# Mutational analysis of an antibody Fv against an OmpR/PhoB-type domain

The target is an OmpR/PhoB-type domain-containing protein from Enterobacterales.

Target sequence: MMERNLFGFIIDNDIQLDIANKRLVRINSLSPDKLVLFSAVTLNDAMMRLLVFLLLQHGNGEELSKNEILKKVWDDNHYSSSSQKLWQTVKELRLRLSAIGLPHDFIVNVRGSGYTLNNPVVTPLFYE

Starting Fv, numbered sequentially along each chain: VH: QVQLVQSGAEVKKPGASVKVSCKASGYTFTQYYMEWVRQAPRQGLEWMGEIAPANGKTRLNQKFKDRVTMTRDTSTSTVYMELSSLRSEDTAVYYCARLGEGDDGIYWGQGTLVTVSS VL: DIVMTQTPLSLSVTPGQPASISCRSSQSFKESDPVIELYWYLHKPGQPPQLLIYEASNRASGVPDRFSGSGSGTDFTLKISRVEAEDVGVYYCMQDLQRPFTFGGGTKVEIK

Co-folded model of the target and the binder:
């Protein structure tokens, strides 16, 4: 029996994704060699759902299909999906990720497969 | 403003190799895979493979796997496709292309004619 | 590999008349998928391929409304309601559902 509830993620040991508050927060002191514009950024609902889905599927080395992303992020949540909505959400999400200090190629476009993460270190966080 | 600029036409003999370059500008080079597609005279379009500029990972059409090498140089935002053991049927225009979403996301290089003749 | 079979191989069309091009896939596109990963390109000599239709039925930006795409499952159609001189070239369908990405054999459209 699975009794765990996902709360968030730690990304590259530096950044926490807080699902309930739709927020990325830098949790470690800044390295002297990093340029970071913000210590926290807010995500909208679509950006949050997309990032959570990508983080959950990371680490298997395979890209998700575009149709799987569209279903999981929009259709299953009772929103209409489209390739343009996905593209726009990725564009906005990239701006937020870059602002908190993640690399601008953290998300990579893959024709036919949609989008994948560029090899981050990801630790899921659960309530008991 | 996205541009893909390819190296110039080449004439090669059978058995030689050719290396075609594709320099990207106007976008973040490492965010997108780059595709290679060729078209022989009076033949259809044929996907050759792709490279991820972020890490150099490739996926190649099995037809070319043993003869094609794709590389990139992130410092110059350039991808390369090298085709070895050339045959006359390799005479074609070779294109690089960047994938994206909708009409704003698909860009093609101008093409590079490679002629293989004895 | 997914084989894309195009018919006809060529069309000779009087200007102003319609044209229809068929593409059949060796593998069915799923009805339950939000988008159909099927594309139509026009390739004119001396130019790179030009995207006309994405996701089976959506016109790319700048493509005239005389072009329309339709189909599902294994059978897809590109229609040109009134062929114009600028429409001359070779038309290809393409799938990016799985690698290797594959094109149809092409349909050459000419003006009579």
């Amino acid at each position: 029996m699975m009794e765990r509830n996902l709360f968030g993620f730690i990304i590259d040991n530096d950044i926490q994704l807080d699902i309930a508050n739709k927020r990325l927060v830098r949790i470690n002191s800044l390295s002297p060699d990093k340029l970071v514009l913000f210590s926290a950024v807010t995500l909208n609902d679509a950006m949050m759902r997309l990032l959570v889905f990508l983080l959950l599927q990371h680490g298997n080395g395979e890209e998700l299909s575009k149709n799987e992303i569209l279903k999981k992020v929009w259709d299953d949540n009772h929103y209409s999906s489209s390739s343009q909505k996905l593209w726009q959400t990725v564009k906005e999400l990239r701006l937020r990720l870059s602002a908190i200090g993640l690399p601008h190629d953290f998300i990579v476009n893959v024709r036919g497969s949609g989008y994948t993460l560029n090899n981050p270190v990801v630790t899921p966080l659960f309530y008991e | 403003q996205v541009q893909l600029v390819q190296s110039g036409a080449e004439v090669k003999k059978p058995g030689a190799s050719v290396k075609v370059s594709c320099k990207a500008s106007g976008y973040t080079f490492t965010q997108y895979y780059m595709e290679w597609v060729r078209q022989a005279p009076r033949q259809g379009l044929e996907w050759m493979g792709e490279i991820a500029p972020a890490n150099g990972k490739t996926r190649l059409n099995q037809k070319f796997k043993d003869r094609v090498t794709m590389t990139r140089d992130t410092s110059t935002s350039t991808v390369y496709m090298e085709l070895s053991s050339l045959r006359s049927e390799d005479t074609a225009v070779y294109y690089c292309a960047r994938l994206g979403e909708g009409d704003d996301g698909i860009y093609w290089g101008q093409g590079t004619l490679v002629t293989v003749s004895s | 590999d997914i084989v894309m079979t195009q018919t006809p191989l060529s069309l000779s069309v009087t200007p102003g008349q319609p044209a229809s091009i068929s593409c059949r896939s060796s593998q069915s596109f799923k009805e339950s998928d939000p988008v159909i990963e099927l594309y139509w390109y026009l390739h004119k000599p001396g130019q790179p391929p030009q995207l006309l239709i994405y996701e089976a039925s959506n016109r790319a930006s700048g493509v005239p409304d005389r072009f329309s795409g339709s189909g599902s499952g294994t059978d897809f159609t590109l229609k040109i309601s009134r062929v114009e001189a600028e429409d001359v070239g070779v038309y290809y369908c393409m799938q990016d559902l799985q690698r290797p990405f594959t094109f149809g054999g092409g349909t050459k459209v000419e003006i009579k």

All structures and binding effects described here, however plausible, are computed rather than measured.

## 1. Heavy T30I and light D33E

Heavy T30I with light D33E is predicted to be deleterious, so the starting design remains the reference. Light E33 keeps the aspartate's contact with target N67 and its salt bridge to target K71. Heavy I30 still touches target D105 but loses the hydrogen bond, and heavy Q31 no longer rests against target H104 and D105. The heavy mutation seems the likelier cause, although it is not isolated.

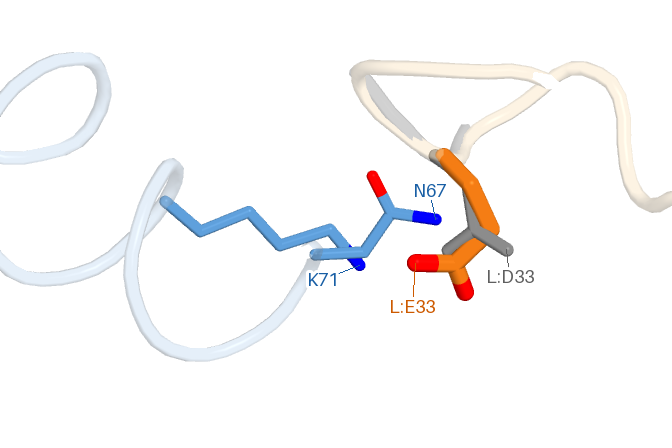
Light D33E beside target N67 and K71, with the old side chain gray, the new one orange and target residues blue. The close-ups each come from a single predicted structure, whose polar contacts are dashed; a bond that most other predictions lack is treated as absent in the text.

## 2. Heavy I106E

With heavy I106E, computed binding goes up, and this mutant becomes the reference. The CDR-H3 isoleucine only grazes target R111, whereas glutamate forms a salt bridge with it, probably explaining the gain. Nearby, heavy D103 and D104 acquire hydrogen bonds to target Q84 and W87 respectively, while light E37 loses its salt bridge to target K66.

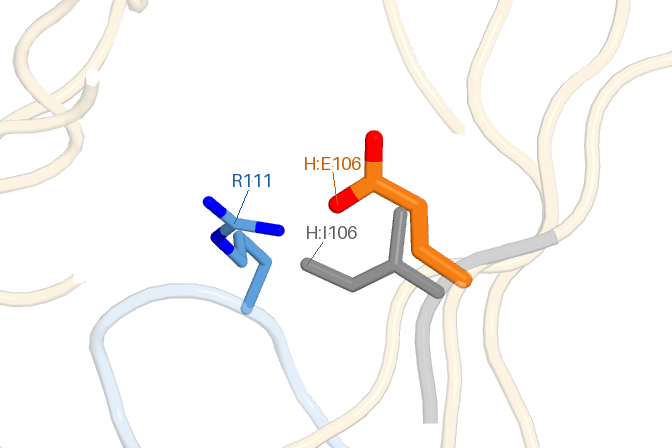
Heavy I106E beside target R111.

## 3. Heavy Y32H and A54P

Together, heavy Y32H and A54P are predicted to be neutral and are not retained. In CDR-H1, histidine lies against target N109 as tyrosine does. In CDR-H2, proline makes fuller contact with target N118 than alanine, without evident net benefit.

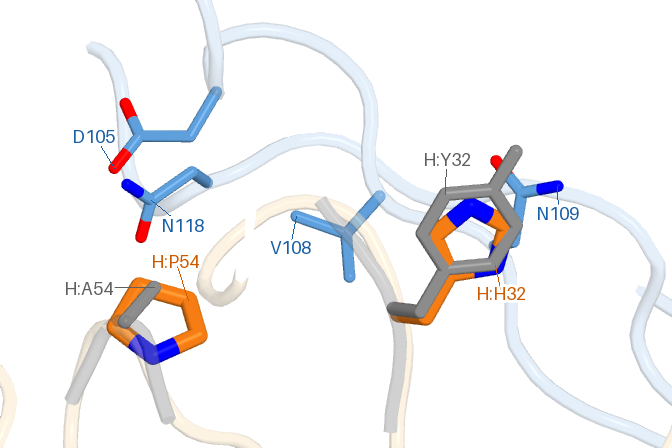
Heavy Y32H and A54P with target D105, V108, N109 and N118.

## 4. Heavy Q31M and light F101A

Combining heavy Q31M with light F101A sends computed binding down, and the reference stands. Methionine preserves the packing on target R94, H104 and D105 but cannot reproduce glutamine's hydrogen bond to the H104 backbone. Removing the CDR-L3 phenyl ring nearly abolishes that residue's contact with target R111, and heavy E106 loses its salt bridge there. Either mutation could be responsible.

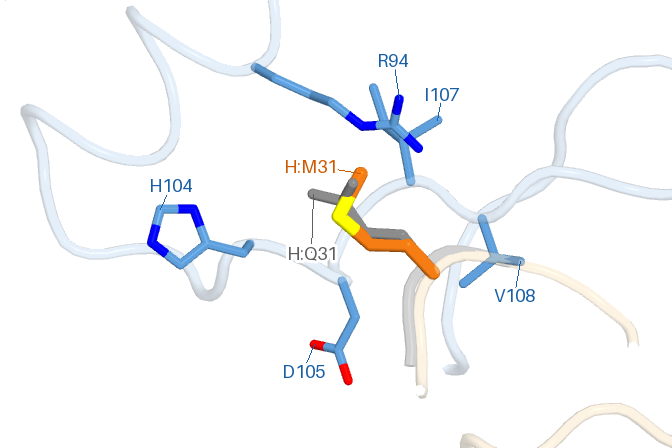
Heavy Q31M near target R94, H104 and D105.

## 5. Light E37Y and F101M

The light E37Y and F101M mutant is predicted to be deleterious and is set aside. Tyrosine reaches further than the glutamate, hydrogen bonding to the backbone of target K66 and N67. Methionine, however, scarcely meets target R111, and the heavy E106 salt bridge again disappears. This recurrence suggests that the flat ring of light F101 helps position the arginine.

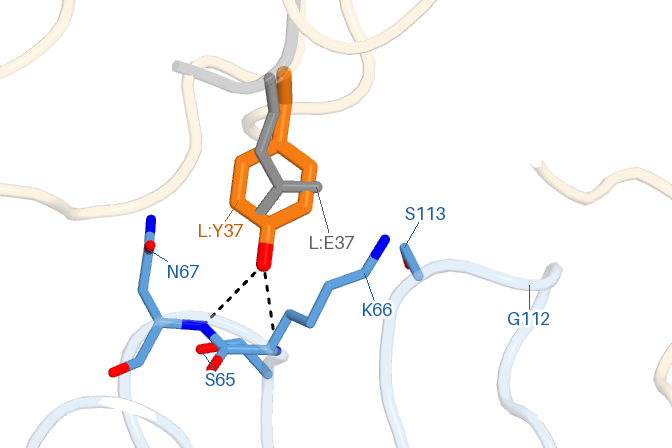
Light E37Y near target K66, N67 and S113.

## 6. Heavy Y32F and light E37R

Heavy Y32F plus light E37R leaves computed binding about level, and neither is kept. Phenylalanine maintains contact with target N109, so the tyrosine hydroxyl appears dispensable. Arginine gains packing against target K66 and G112 but brings positive charge near target K66 and R111, effects that may cancel.

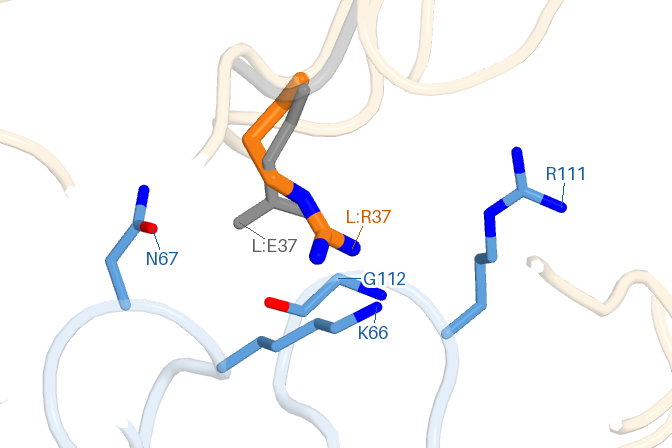
Light E37R among target K66, N67, R111 and G112.

## 7. Heavy A54T and R59K

For heavy A54T with R59K, the prediction is neutral, and the reference is unchanged. Threonine fits more closely against target D105 and N118 than alanine does. Lysine preserves arginine's salt bridge to target E63, suggesting that either cation serves.

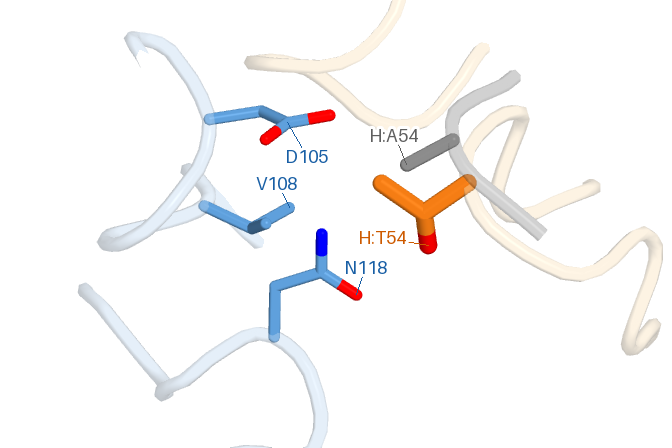
Heavy A54T with target D105, V108 and N118.

## 8. Light R99T

On its own, light R99T is predicted to be deleterious and is discarded. The CDR-L3 arginine donates a hydrogen bond to the backbone of target R111, while the much shorter threonine makes no lasting target contact. Heavy R59 picks up a bond to that backbone, apparently without compensating, and heavy D104 loses its hydrogen bond to target W87.

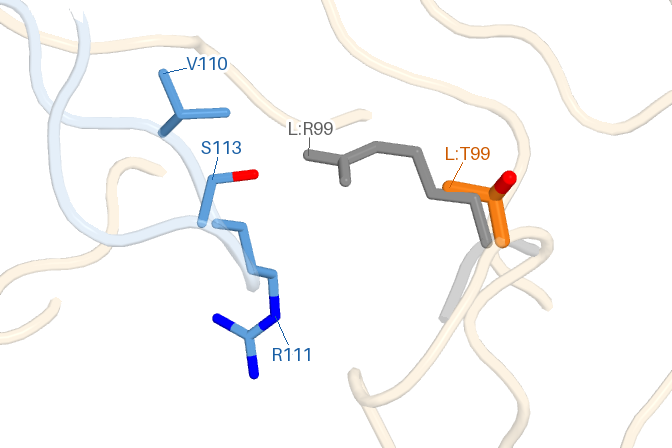
Light R99T near target V110, R111 and S113.

## 9. Light D96G

After light D96G, computed binding is essentially unchanged, so the aspartate stays. Glycine gives up both packing and a salt bridge with target R111. Gains elsewhere, including a restored salt bridge from light E37 to target K66, may offset this. The acidic partners of target R111 thus seem unequal in importance.

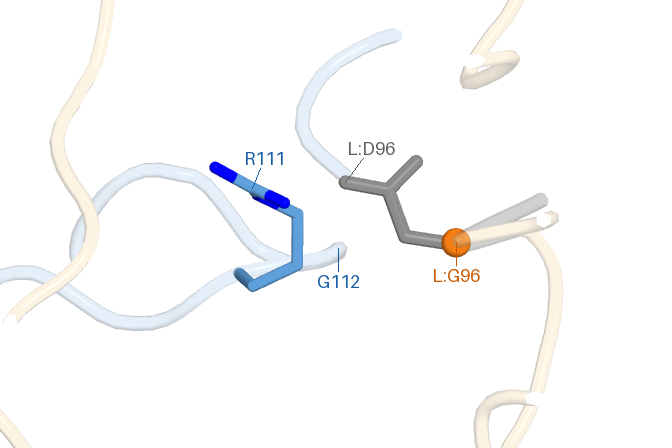
Light D96G beside target R111 and G112.

## 10. Light P34N

Light P34N brings computed binding down and is not adopted. The CDR-L1 proline nestles against target N67, L70 and K71. Asparagine exchanges this packing for hydrogen bonds to target N67, D75 and S81, and light D33 loses its salt bridge to target K71. The rigid, nonpolar ring probably suits this helical surface and steadies the loop.

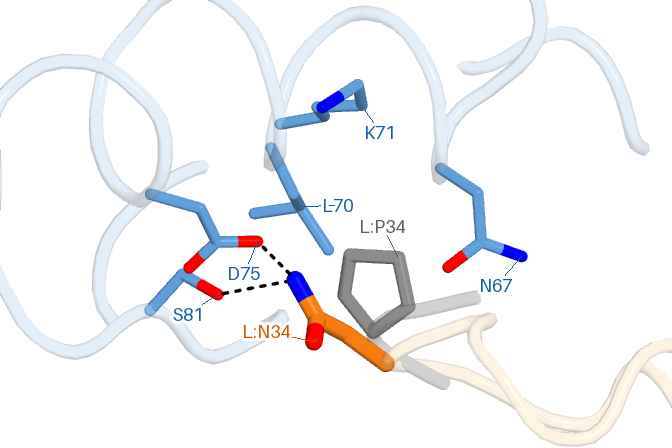
Light P34N with target N67, L70, K71, D75 and S81.

## 11. Heavy A54P and L99E

Heavy A54P with L99E is predicted to be beneficial, and both enter the reference. Proline again meets target N118. Glutamate, like leucine, lies against target R111, and its charge may suit that neighbour even without a salt bridge. Light Y41 gains a hydrogen bond to target R111, while heavy E101 trades target K66 for W87. Mutant 3, neutral with the same proline, points towards L99E without isolating it.

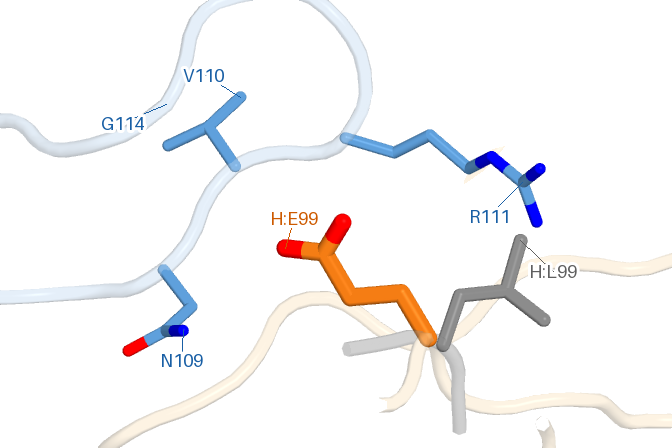
Heavy L99E near target N109, V110, R111 and G114.

## 12. Heavy Y32H and Y33A

When heavy Y32H accompanies Y33A, computed binding goes up, and both are carried forward. Histidine now hydrogen bonds to target N109, which it does not in mutant 3. Alanine keeps the main-chain bond to target N109 and contact with V110, while heavy P54 takes over packing on target V108. Heavy K57 also gains a salt bridge to target E63. Removing the bulky ring may let neighbouring residues settle, but the contributions cannot be separated.

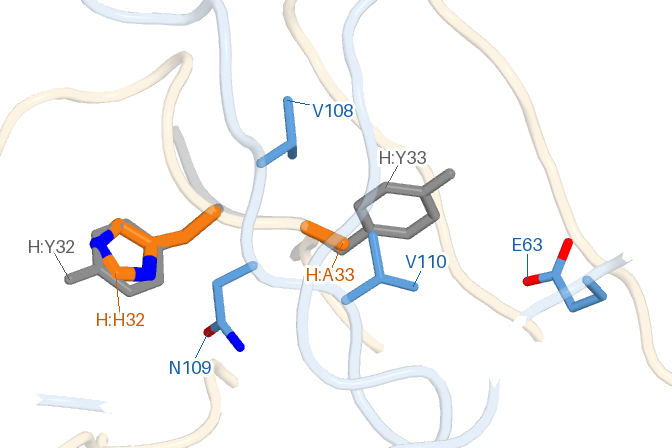
Heavy Y32H and Y33A with target E63, V108, N109 and V110.

## 13. Heavy Q31M and P54A

Pairing heavy Q31M with the reversion P54A is predicted to be neutral, and the reference holds. Methionine loses the hydrogen bond to target H104 but adds contact with D105, while alanine relinquishes target V108. This tolerance suggests that light F101A is the costlier mutation in mutant 4, although the backgrounds differ.

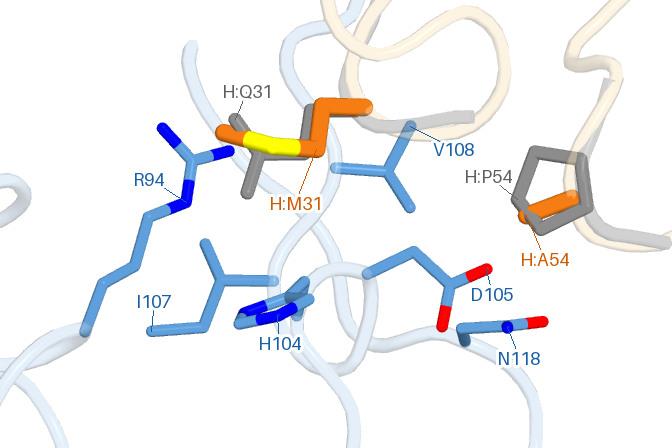
Heavy Q31M and P54A near target R94, H104, D105, V108 and N118.

## 14. Heavy E101T and light R99S

With heavy E101T and light R99S, computed binding goes down, and neither is retained. Threonine gives up glutamate's contact with target Y115 but hydrogen bonds to target W87 and N109. Serine loses arginine's salt bridge to target E63 and its hydrogen bonds to target R111 and S113. Shortening light R99 is a plausible cause, as in mutant 8, though the heavy mutation may contribute.

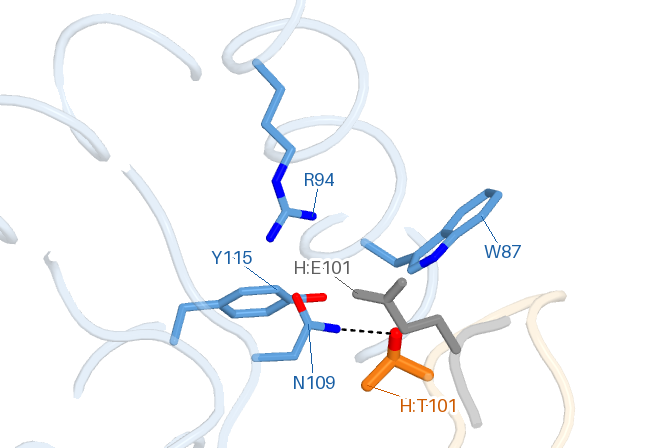
Heavy E101T among target W87, R94, N109 and Y115.

## 15. Heavy E106H and light V35F

Heavy E106H combined with light V35F is predicted to be strongly deleterious and is rejected. Histidine replaces the salt bridge to target R111 with a hydrogen bond. Phenylalanine keeps valine's backbone bond to target N67 but leaves target L70 for K66 and S83, and light E55 loses its salt bridge to K66. Lost charge pairing and added bulk may both matter.

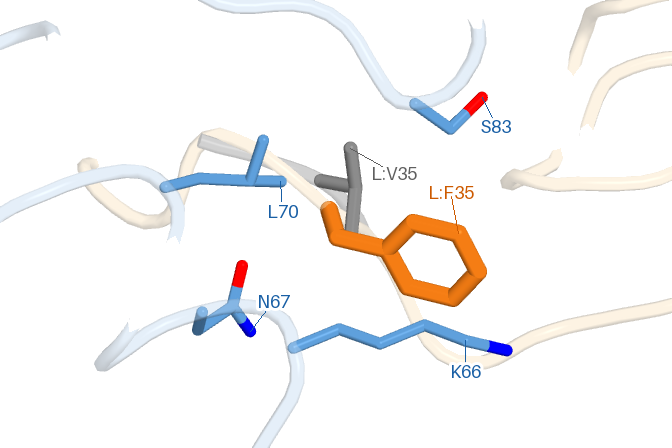
Light V35F with target K66, N67, L70 and S83.

## The final design and the target's preferences

The best design is mutant 12, which carries heavy Y32H, Y33A, A54P, L99E and I106E and is predicted to bind far better than the starting Fv.

Final sequence: VH: QVQLVQSGAEVKKPGASVKVSCKASGYTFTQHAMEWVRQAPRQGLEWMGEIAPPNGKTRLNQKFKDRVTMTRDTSTSTVYMELSSLRSEDTAVYYCAREGEGDDGEYWGQGTLVTVSS VL: DIVMTQTPLSLSVTPGQPASISCRSSQSFKESDPVIELYWYLHKPGQPPQLLIYEASNRASGVPDRFSGSGSGTDFTLKISRVEAEDVGVYYCMQDLQRPFTFGGGTKVEIK

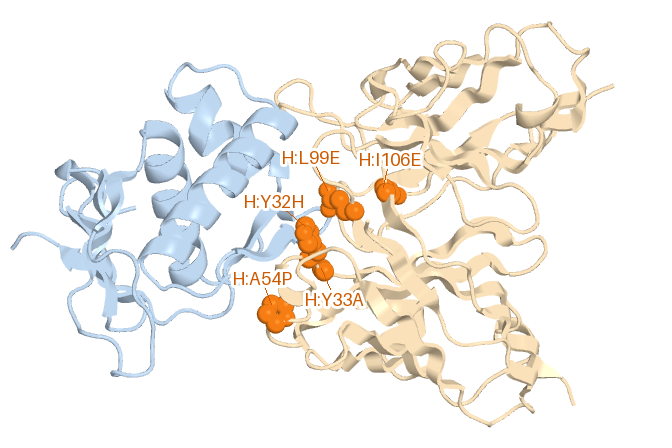
The final complex, with the target pale blue, the binder pale orange and side chains that differ from the start as orange spheres.

The predictions favor an acidic and aromatic pocket around target R111, with glutamate at heavy 106, probably another at heavy 99, and phenylalanine at light 101. Beside it, a long arginine at light 99 reaches target E63, S113 and the R111 backbone, while heavy K57 and R59 offer further positive charge to target E63.

Along the target strand at N109, they favor backbone pairing by heavy 31 and 33, histidine at heavy 32 combined with alanine at 33, and probably a hydrogen-bonding side chain at heavy 30 for target D105. Against the target helix around L70, compact nonpolar residues appear preferred at light 34 and 35. Heavy 54 and light 96 seem more permissive.

The modelled results argue against shortening light R99 or exchanging light P34 for a polar residue and, less directly, against removing the light F101 ring, neutralizing heavy E106 or enlarging light V35. New hydrogen bonds do not reliably repay lost packing or charge pairing.